# Designing a minibinder against an Xcc1710-like domain-containing protein

The target is an Xcc1710-like domain-containing protein.

Target sequence: MKLHPSNTKQYQTVTGYDDSGVEINAVHYNKSLVVLPETAPRDWDVQTFADLTAEHFAQILADEPDVVILGTGARQRFVHPKLSAALTMRRIGVECMDNHAACRTYNILMGEGRKVTLALIIENGVAAP

Starting binder sequence: MRERRPSRKSREDRRDALRILREQLRRLRELHEAGDEEQYEQMALAVAVLAEVVEAYAKREAR

Predicted structure:
């Protein structure tokens, strides 16, 4: 943990995104991950969009977000509602976007004090076309 | 990192937020017209949060 023992919080900000992955506070990540405003990013065991399961979304519920932005890779794809039901039953919205839009939206929502979770699927190491 | 001062990043974020909101509202209307109620509800909850942020930007500009 990058500990800041003062009262100043260090928010996890997306500082870059490209075809190979994402940069959070200047640290590069090239595998799927969950990004949270106030804690270090964590690995998310999703290799491709098709690998998504209800359990992957149930894991996100434990973070207690107000809203989830799901980056679905290079293009916007929609998650079957059965998979995200654990979140939507709690009135936690899940918005699917391509990863670039998702990163922008996460920074925007976090910067406005929303308890947003960014879940990114990064497929660059898996059978891309 | 390019996030040294909120004003420049805030202007870009406001522009992007409005563009993203417009696109998501268009998609939401498409889901409604197609009768995809479950996907509509899933998306609408999150789009509402983005819309609140855009509204907050507008209120700050009115100050």
């Amino acid at each position: 943990m990058k500990l800041h023992p003062s009262n100043t919080k260090q928010y996890q900000t997306v500082t870059g995104y490209d075809d190979s992955g994402v940069e959070i506070n200047a640290v590069h990540y090239n595998k799927s991950l969950v990004v949270l405003p106030e804690t270090a990013p964590r690995d998310w065991d999703v290799q491709t969009f098709a690998d998504l399961t209800a359990e992957h979304f149930a894991q996100i519920l434990a973070d207690e977000p107000d809203v989830v932005i799901l980056g679905t890779g290079a293009r916007q794809r929609f998650v079957h509602p059965k998979l995200s039901a654990a979140l939507t039953m709690r009135r936690i919205g899940v918005e699917c976007m391509d990863n670039h839009a998702a990163c922008r939206t996460y920074n925007i929502l976090m910067g406005e004090g929303r308890k947003v979770t960014l879940a990114l699927i990064i497929e660059n190491g898996v059978a891309a076309p | 990192m390019r996030e040294r001062r909120p004003s420049r990043k805030s202007r870009e974020d406001r522009r992007d937020a409005l563009r993203i909101l417009r696109e998501q509202l268009r998609r939401l209307r498409e889901l409604h017209e197609a009768g995809d109620e479950e996907q509509y509800e899933q998306m609408a909850l999150a789009v509402a949060v983005l819309a609140e942020v855009v509204e907050a930007y507008a209120k700050r500009e009115a100050r």

All structures and binding outcomes here are computed predictions, and none has been tested experimentally.

## Helix 2 and the target's Pro81

The first design makes three edits on the binder's helix 2: Glu38Phe, Gln42Asp and Val53Leu. Glu38 rests on the target's Pro81, and Val53 on its Leu109, Glu112 and Arg114. Gln42 hydrogen-bonds to the target's Ser84 and Val94 backbone and touches its Thr88. The design ranks far lower than the start, with no reliable binding pose. Aspartate may be too short to replace glutamine's side-chain contacts, though any of the edits could be responsible.

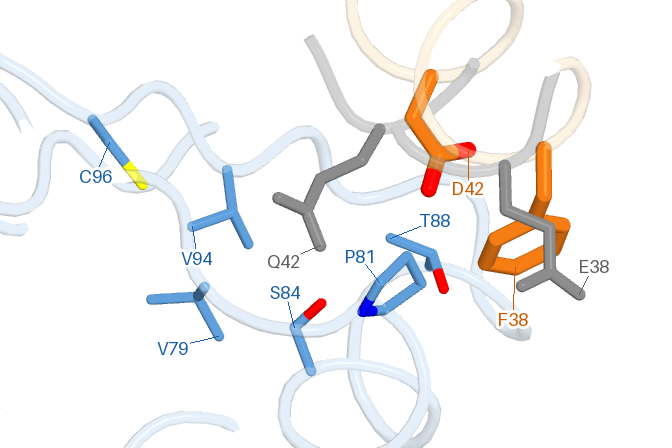
Gln42Asp and Glu38Phe are overlaid on the earlier pose, with old side chains gray, new ones orange and target residues, including Pro81 and Ser84, blue. Each close-up shows one of several predicted models, with close polar atoms joined by dashes; the discussion ignores those that don't recur across predictions.

Next come Glu38Ser, Leu45Val and Arg60His. Besides Glu38's proline contact, these affect Leu45, which lies against the target's Arg91 and Gly93, and Arg60, salt-bridged to its Glu112. Predicted affinity is much lower, and the complex is uncertain. Serine and valine both favor helices less than the residues they replace, which may contribute.

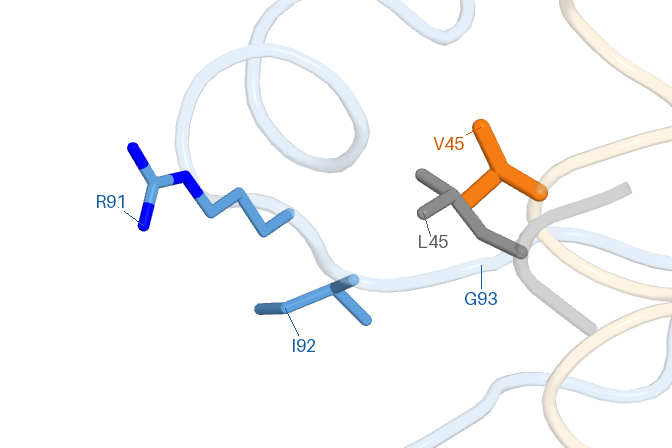
Leu45Val is shown beside the target's Arg91, Ile92 and Gly93.

## Both helices and the target's central strands

On helix 1, Asp16Trp, Gln24Asn and Arg27Ala go in together. Asp16 pairs with the target's Arg104, Gln24 touches its Glu95 and Met97, and Arg27 has no consistent partner. This design is predicted to bind far worse and has no trustworthy pose. Swapping a salt bridge for a bulky ring is one plausible cause.

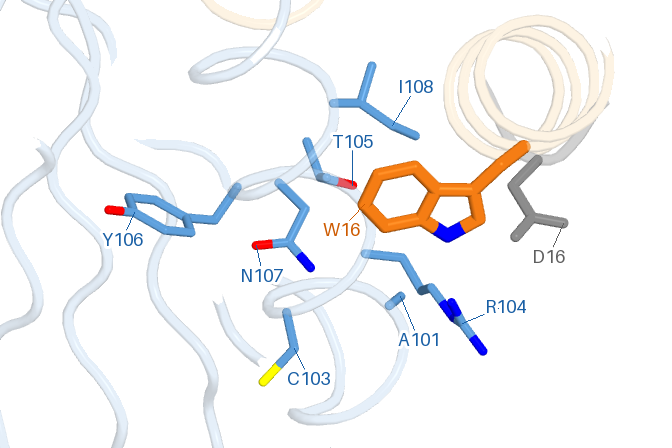
Asp16Trp is overlaid on the earlier pose near the target's Arg104 and Ile108.

Glu38Ala, on its own, shortens the side chain against the target's Pro81. It ranks higher and becomes the working design. Alanine keeps that contact, while the binder's Gln39 gains the target's Phe78 and Ala46 gains its Val94. A small, helix-friendly residue probably suits the nonpolar proline ring better than a carboxylate does.

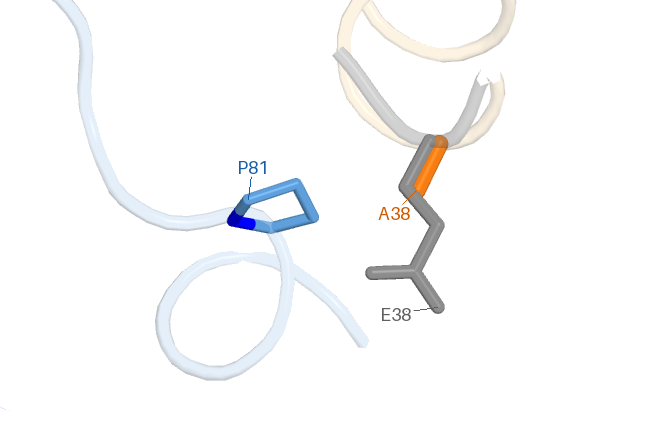
Glu38Ala is shown with the target's Pro81.

Gln24Arg lengthens the residue facing the target's Glu95 and Met97. Predicted affinity is essentially unchanged, so the edit is not kept. Arg24 forms a salt bridge with the target's Glu95, hydrogen-bonds to its Cys96 backbone and lies against its Phe78. The binder shifts, bringing Gln42 to the target's Val79 backbone and Pro81, and Met43 to its Phe78. However, Asp16, Ala17 and Arg27 lose contacts with the target's Arg104, Ile108 and Gln76, respectively. The gains and losses seem to cancel.

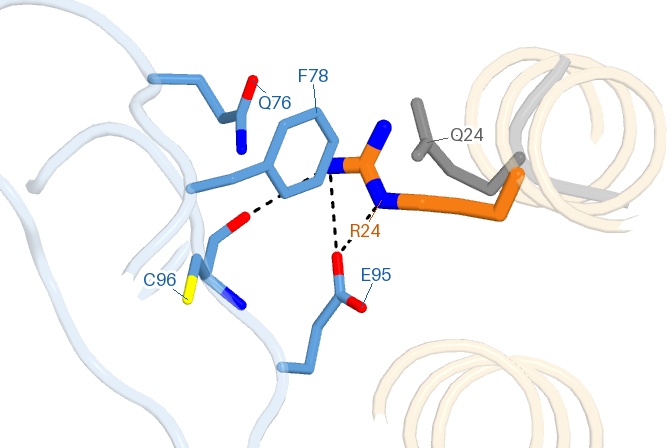
Gln24Arg is shown with the target's Gln76, Phe78, Glu95 and Cys96, with the old binder overlaid on the new pose.

Ala46Val, Glu52Asp and Val53Leu follow on helix 2. Ala46 sits against the target's Gly93, Val94 and Glu95, Glu52 pairs with its Arg114, and Val53 meets its Leu109, Glu112 and Arg114. The design falls far down the ranking, without a dependable pose. Valine may crowd the target strand, or the shorter acid may miss its partner.

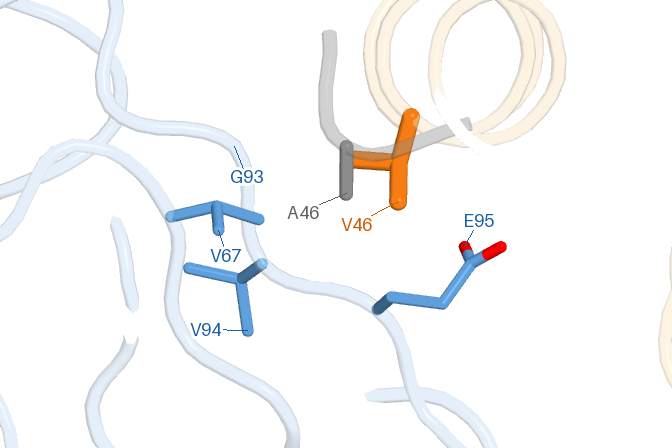
Ala46Val is shown with the target's Val67, Gly93, Val94 and Glu95.

Gln24Arg returns, now with Lys9Arg and Gln39Gly. Lys9 has no regular contact, Gln24 again faces the target's Glu95 and Met97, and Gln39 touches its Phe78 and Pro81. Predicted affinity is much higher, and all three edits enter the working design. The shift and Arg24's contacts recur, Arg9 finds no steady partner, and Gly39 only grazes the target's Pro81. Since Gln24Arg alone is neutral, the gain needs at least one of the other edits. Perhaps removing the side chain at 39 lets the shifted helix settle.

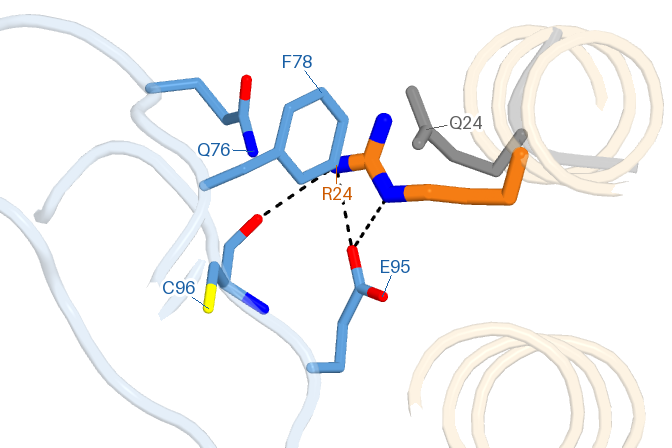
Gln24Arg appears with the target's Gln76, Phe78, Glu95 and Cys96, with the old binder superimposed on the new pose.

## The rim and the target helix around Ile108

The next design combines Arg2Lys, Glu41Arg and Arg60Tyr. Arg2, in a loop, brushes the target's His100, Glu41 brushes its Thr88, and Arg60 now leans on its Ile108. It ranks lower than the working design. Lys2 has no stable contact, positions 41 and 60 keep their partners, and Gln42 picks up the target's Thr88. These small differences do not explain the drop.

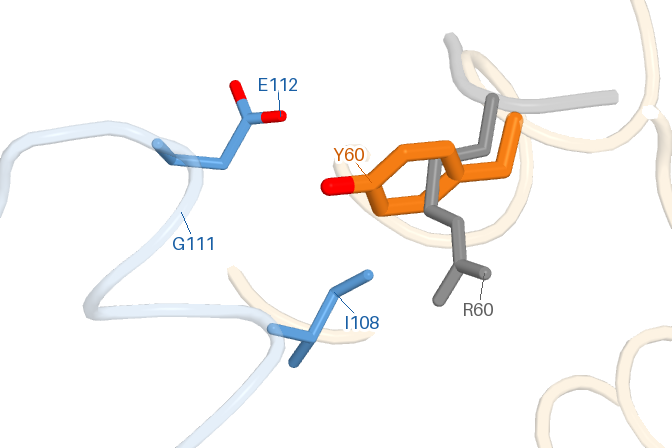
Arg60Tyr is shown near the target's Ile108, Gly111 and Glu112.

Arg27Leu, Leu45Trp and Glu52Leu change residues that touch the target's Phe78, its Thr88 and Arg91, and its Arg114, respectively. The binder is predicted to bind much worse, and its placement is unclear. Leucine cannot replace Glu52's salt bridge, and tryptophan may be too large at 45.

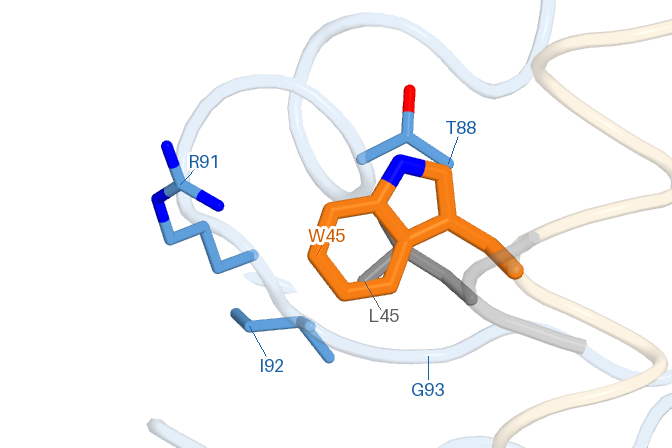
Leu45Trp is shown with the target's Thr88, Arg91, Ile92 and Gly93.

Asp16Pro changes a helix 1 residue that by now scarcely reaches the target's Arg104. The ranking drops sharply, and no convincing pose emerges. With so little contact to lose, the likely cause is the helix itself, since proline lacks the backbone NH that helical hydrogen bonding needs.

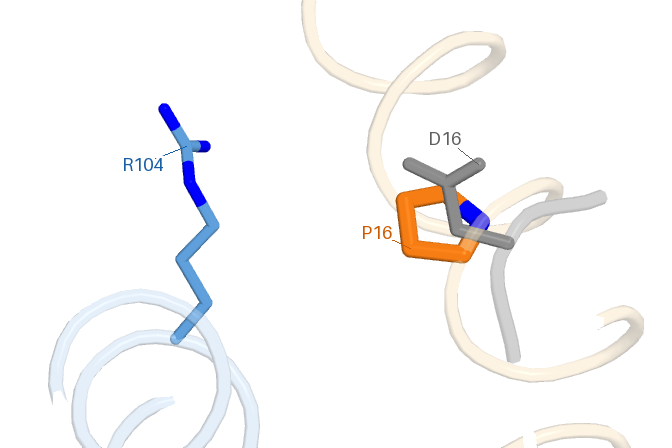
Asp16Pro is shown beside the target's Arg104.

Glu41His, Val53Ile and Ala56Arg are tried together. Glu41 skims the target's Thr88, Val53 now fits against its Thr105 and Leu109, and Ala56 against its Glu112. Predicted affinity is far lower, with no settled pose. Arginine could in principle pair with that glutamate, but positions 53 and 56 may lack room for larger residues.

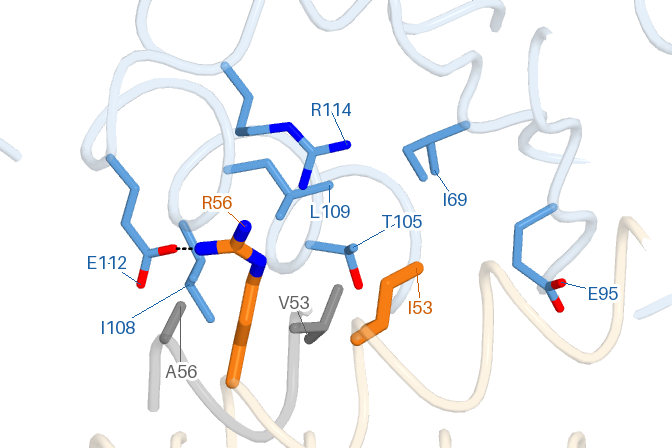
Val53Ile and Ala56Arg are shown with target residues including Thr105, Leu109 and Glu112.

## The target's Phe78, Glu95 and their surroundings

Arg27Lys swaps one positive side chain for another against the target's Phe78. It ranks about level with the working design and is not adopted. Lysine keeps the contact, suggesting that arginine's guanidinium group is not essential here.

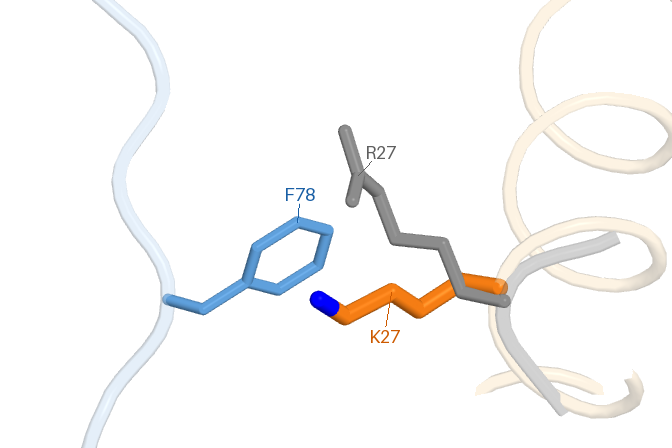
Arg27Lys is shown with the target's Phe78.

Leu50Met, Tyr57Arg and Arg60Tyr come next. Leu50 contacts the target's Glu95, while Tyr57 and Arg60 both contact its Ile108. The design is predicted to bind far worse. Met50 adds the target's Met97, but Tyr60 has no lasting contact. Arg57 still touches the target's Ile108 and comes close to its Arg104, so charge repulsion may be part of the cost.

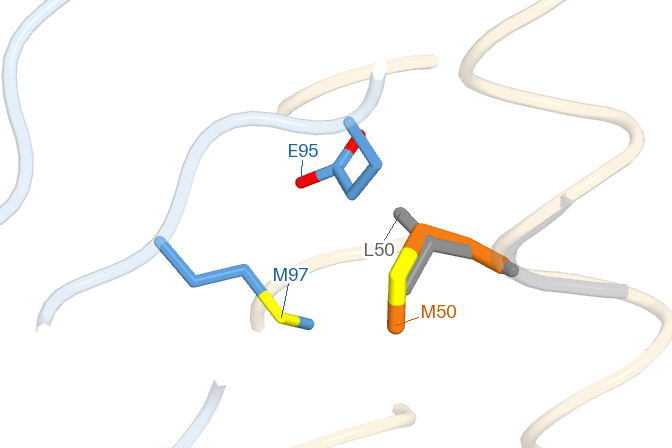
Leu50Met is shown with the target's Glu95 and Met97.

Leu45Tyr, Ala56Tyr and Arg60Trp put aromatic rings along helix 2. The old residues meet the target's Thr88 and Arg91, its Glu112, and its Ile108, respectively. This design ranks much lower and cannot be placed with confidence. The combined bulk may hold the helix off the surface.

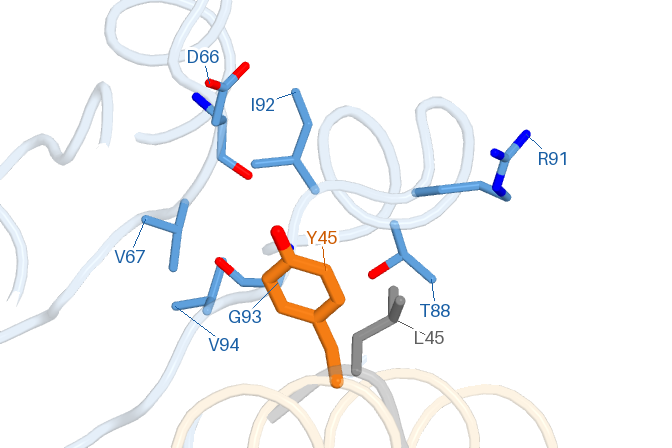
Leu45Tyr is overlaid on the earlier pose among target residues including Thr88, Arg91 and Gly93.

Another design carries Arg2Asn, Arg27Leu and Leu50Trp. Arg2 lightly touches the target's His100, Arg27 rests on its Phe78, and Leu50 on its Glu95. Predicted affinity falls steeply, and the pose is unreliable. Tryptophan may overfill the space at 50, although Arg27Leu, now in two such designs, is also suspect.

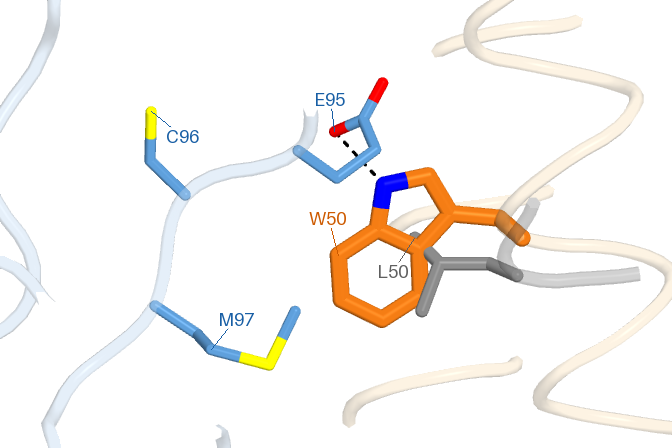
Leu50Trp is shown with the target's Glu95, Cys96 and Met97.

Arg27Asn is combined with Tyr57Ile and Lys59Tyr. Arg27 contacts the target's Phe78, Tyr57 contacts its Ile108, and Lys59 forms a salt bridge with its Glu112. The design ranks higher, and all three edits are carried forward. Asn27 and Ile57 keep their partners, while Tyr59 only brushes the glutamate. The binder's Asp13 gains the target's Ile108 as Arg60 loses it. A compact aliphatic residue at 57 may fit this hydrophobic spot better, but no edit can be credited separately.

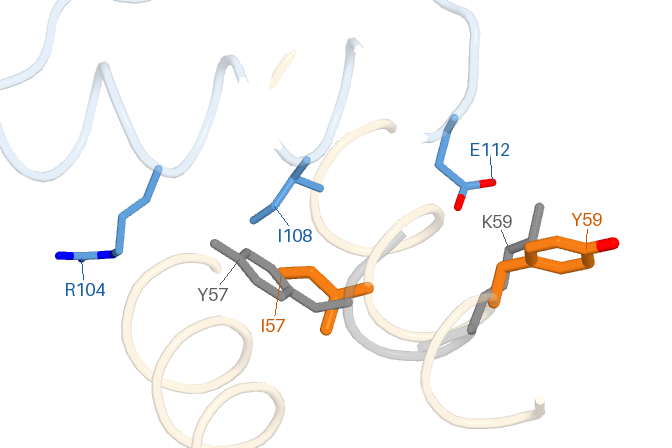
Tyr57Ile and Lys59Tyr are shown with the target's Arg104, Ile108 and Glu112.

Asn27Tyr, Gln42Met and Leu45Gln follow. Asn27 touches the target's Phe78, and Leu45 its Thr88 and Arg91. Gln42 lies on the target's Pro81 and hydrogen-bonds to its Val79 backbone and Ser84. Predicted affinity is far lower, with no credible pose. Methionine cannot reproduce those hydrogen bonds, and glutamine makes position 45 polar, so either could contribute.

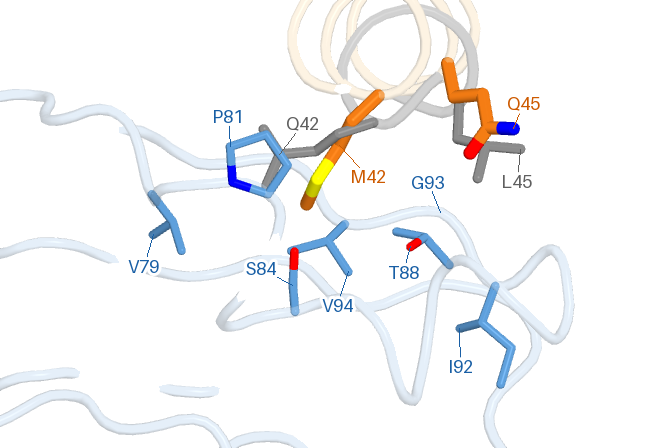
Gln42Met and Leu45Gln are shown with target residues including Val79, Pro81, Ser84 and Thr88.

## The whole interface

The best design carries Lys9Arg, Gln24Arg, Arg27Asn, Glu38Ala, Gln39Gly, Tyr57Ile and Lys59Tyr. It ranks far higher than the start, and its interface is predicted with confidence.

Final binder sequence: MRERRPSRRSREDRRDALRILRERLRNLRELHEAGDEAGYEQMALAVAVLAEVVEAIAYREAR

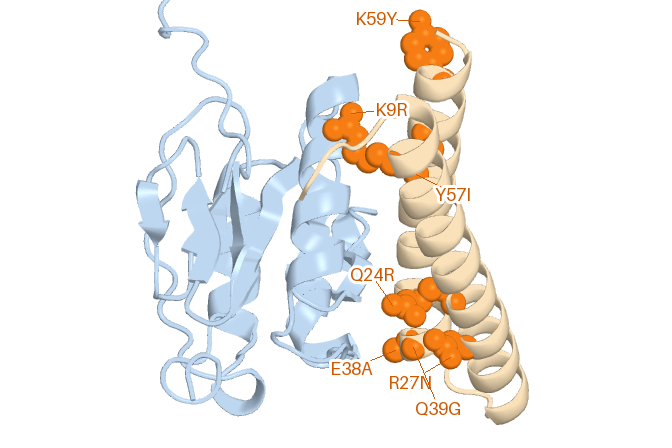
The final complex shows the target in pale blue, the binder in pale orange and side chains changed from the start as orange spheres.

The predictions favor small residues at binder positions 38 and 39, near the target's Pro81, and a glutamine at 42 that hydrogen-bonds to its Val79 backbone and Ser84. Further along helix 2, they favor modest nonpolar side chains at 45, 46, 49, 50, 53, 56 and 57, which run across the target's strands to its Ile108 and Leu109. Glu52 supplies a salt bridge to the target's Arg114.

On helix 1, the favored design pairs Asp13 with the target's Arg104 and sets Ile20 on its Met97. Arg24 pairs with the target's Glu95, though it gives no gain alone. Position 27 accepts arginine, lysine or asparagine against the target's Phe78.

The predictions argue against proline within helix 1. More tentatively, since these edits come only in groups, they disfavor large rings at 45, 50 and 56, a positive charge at 57, and replacing Gln42 or Glu52.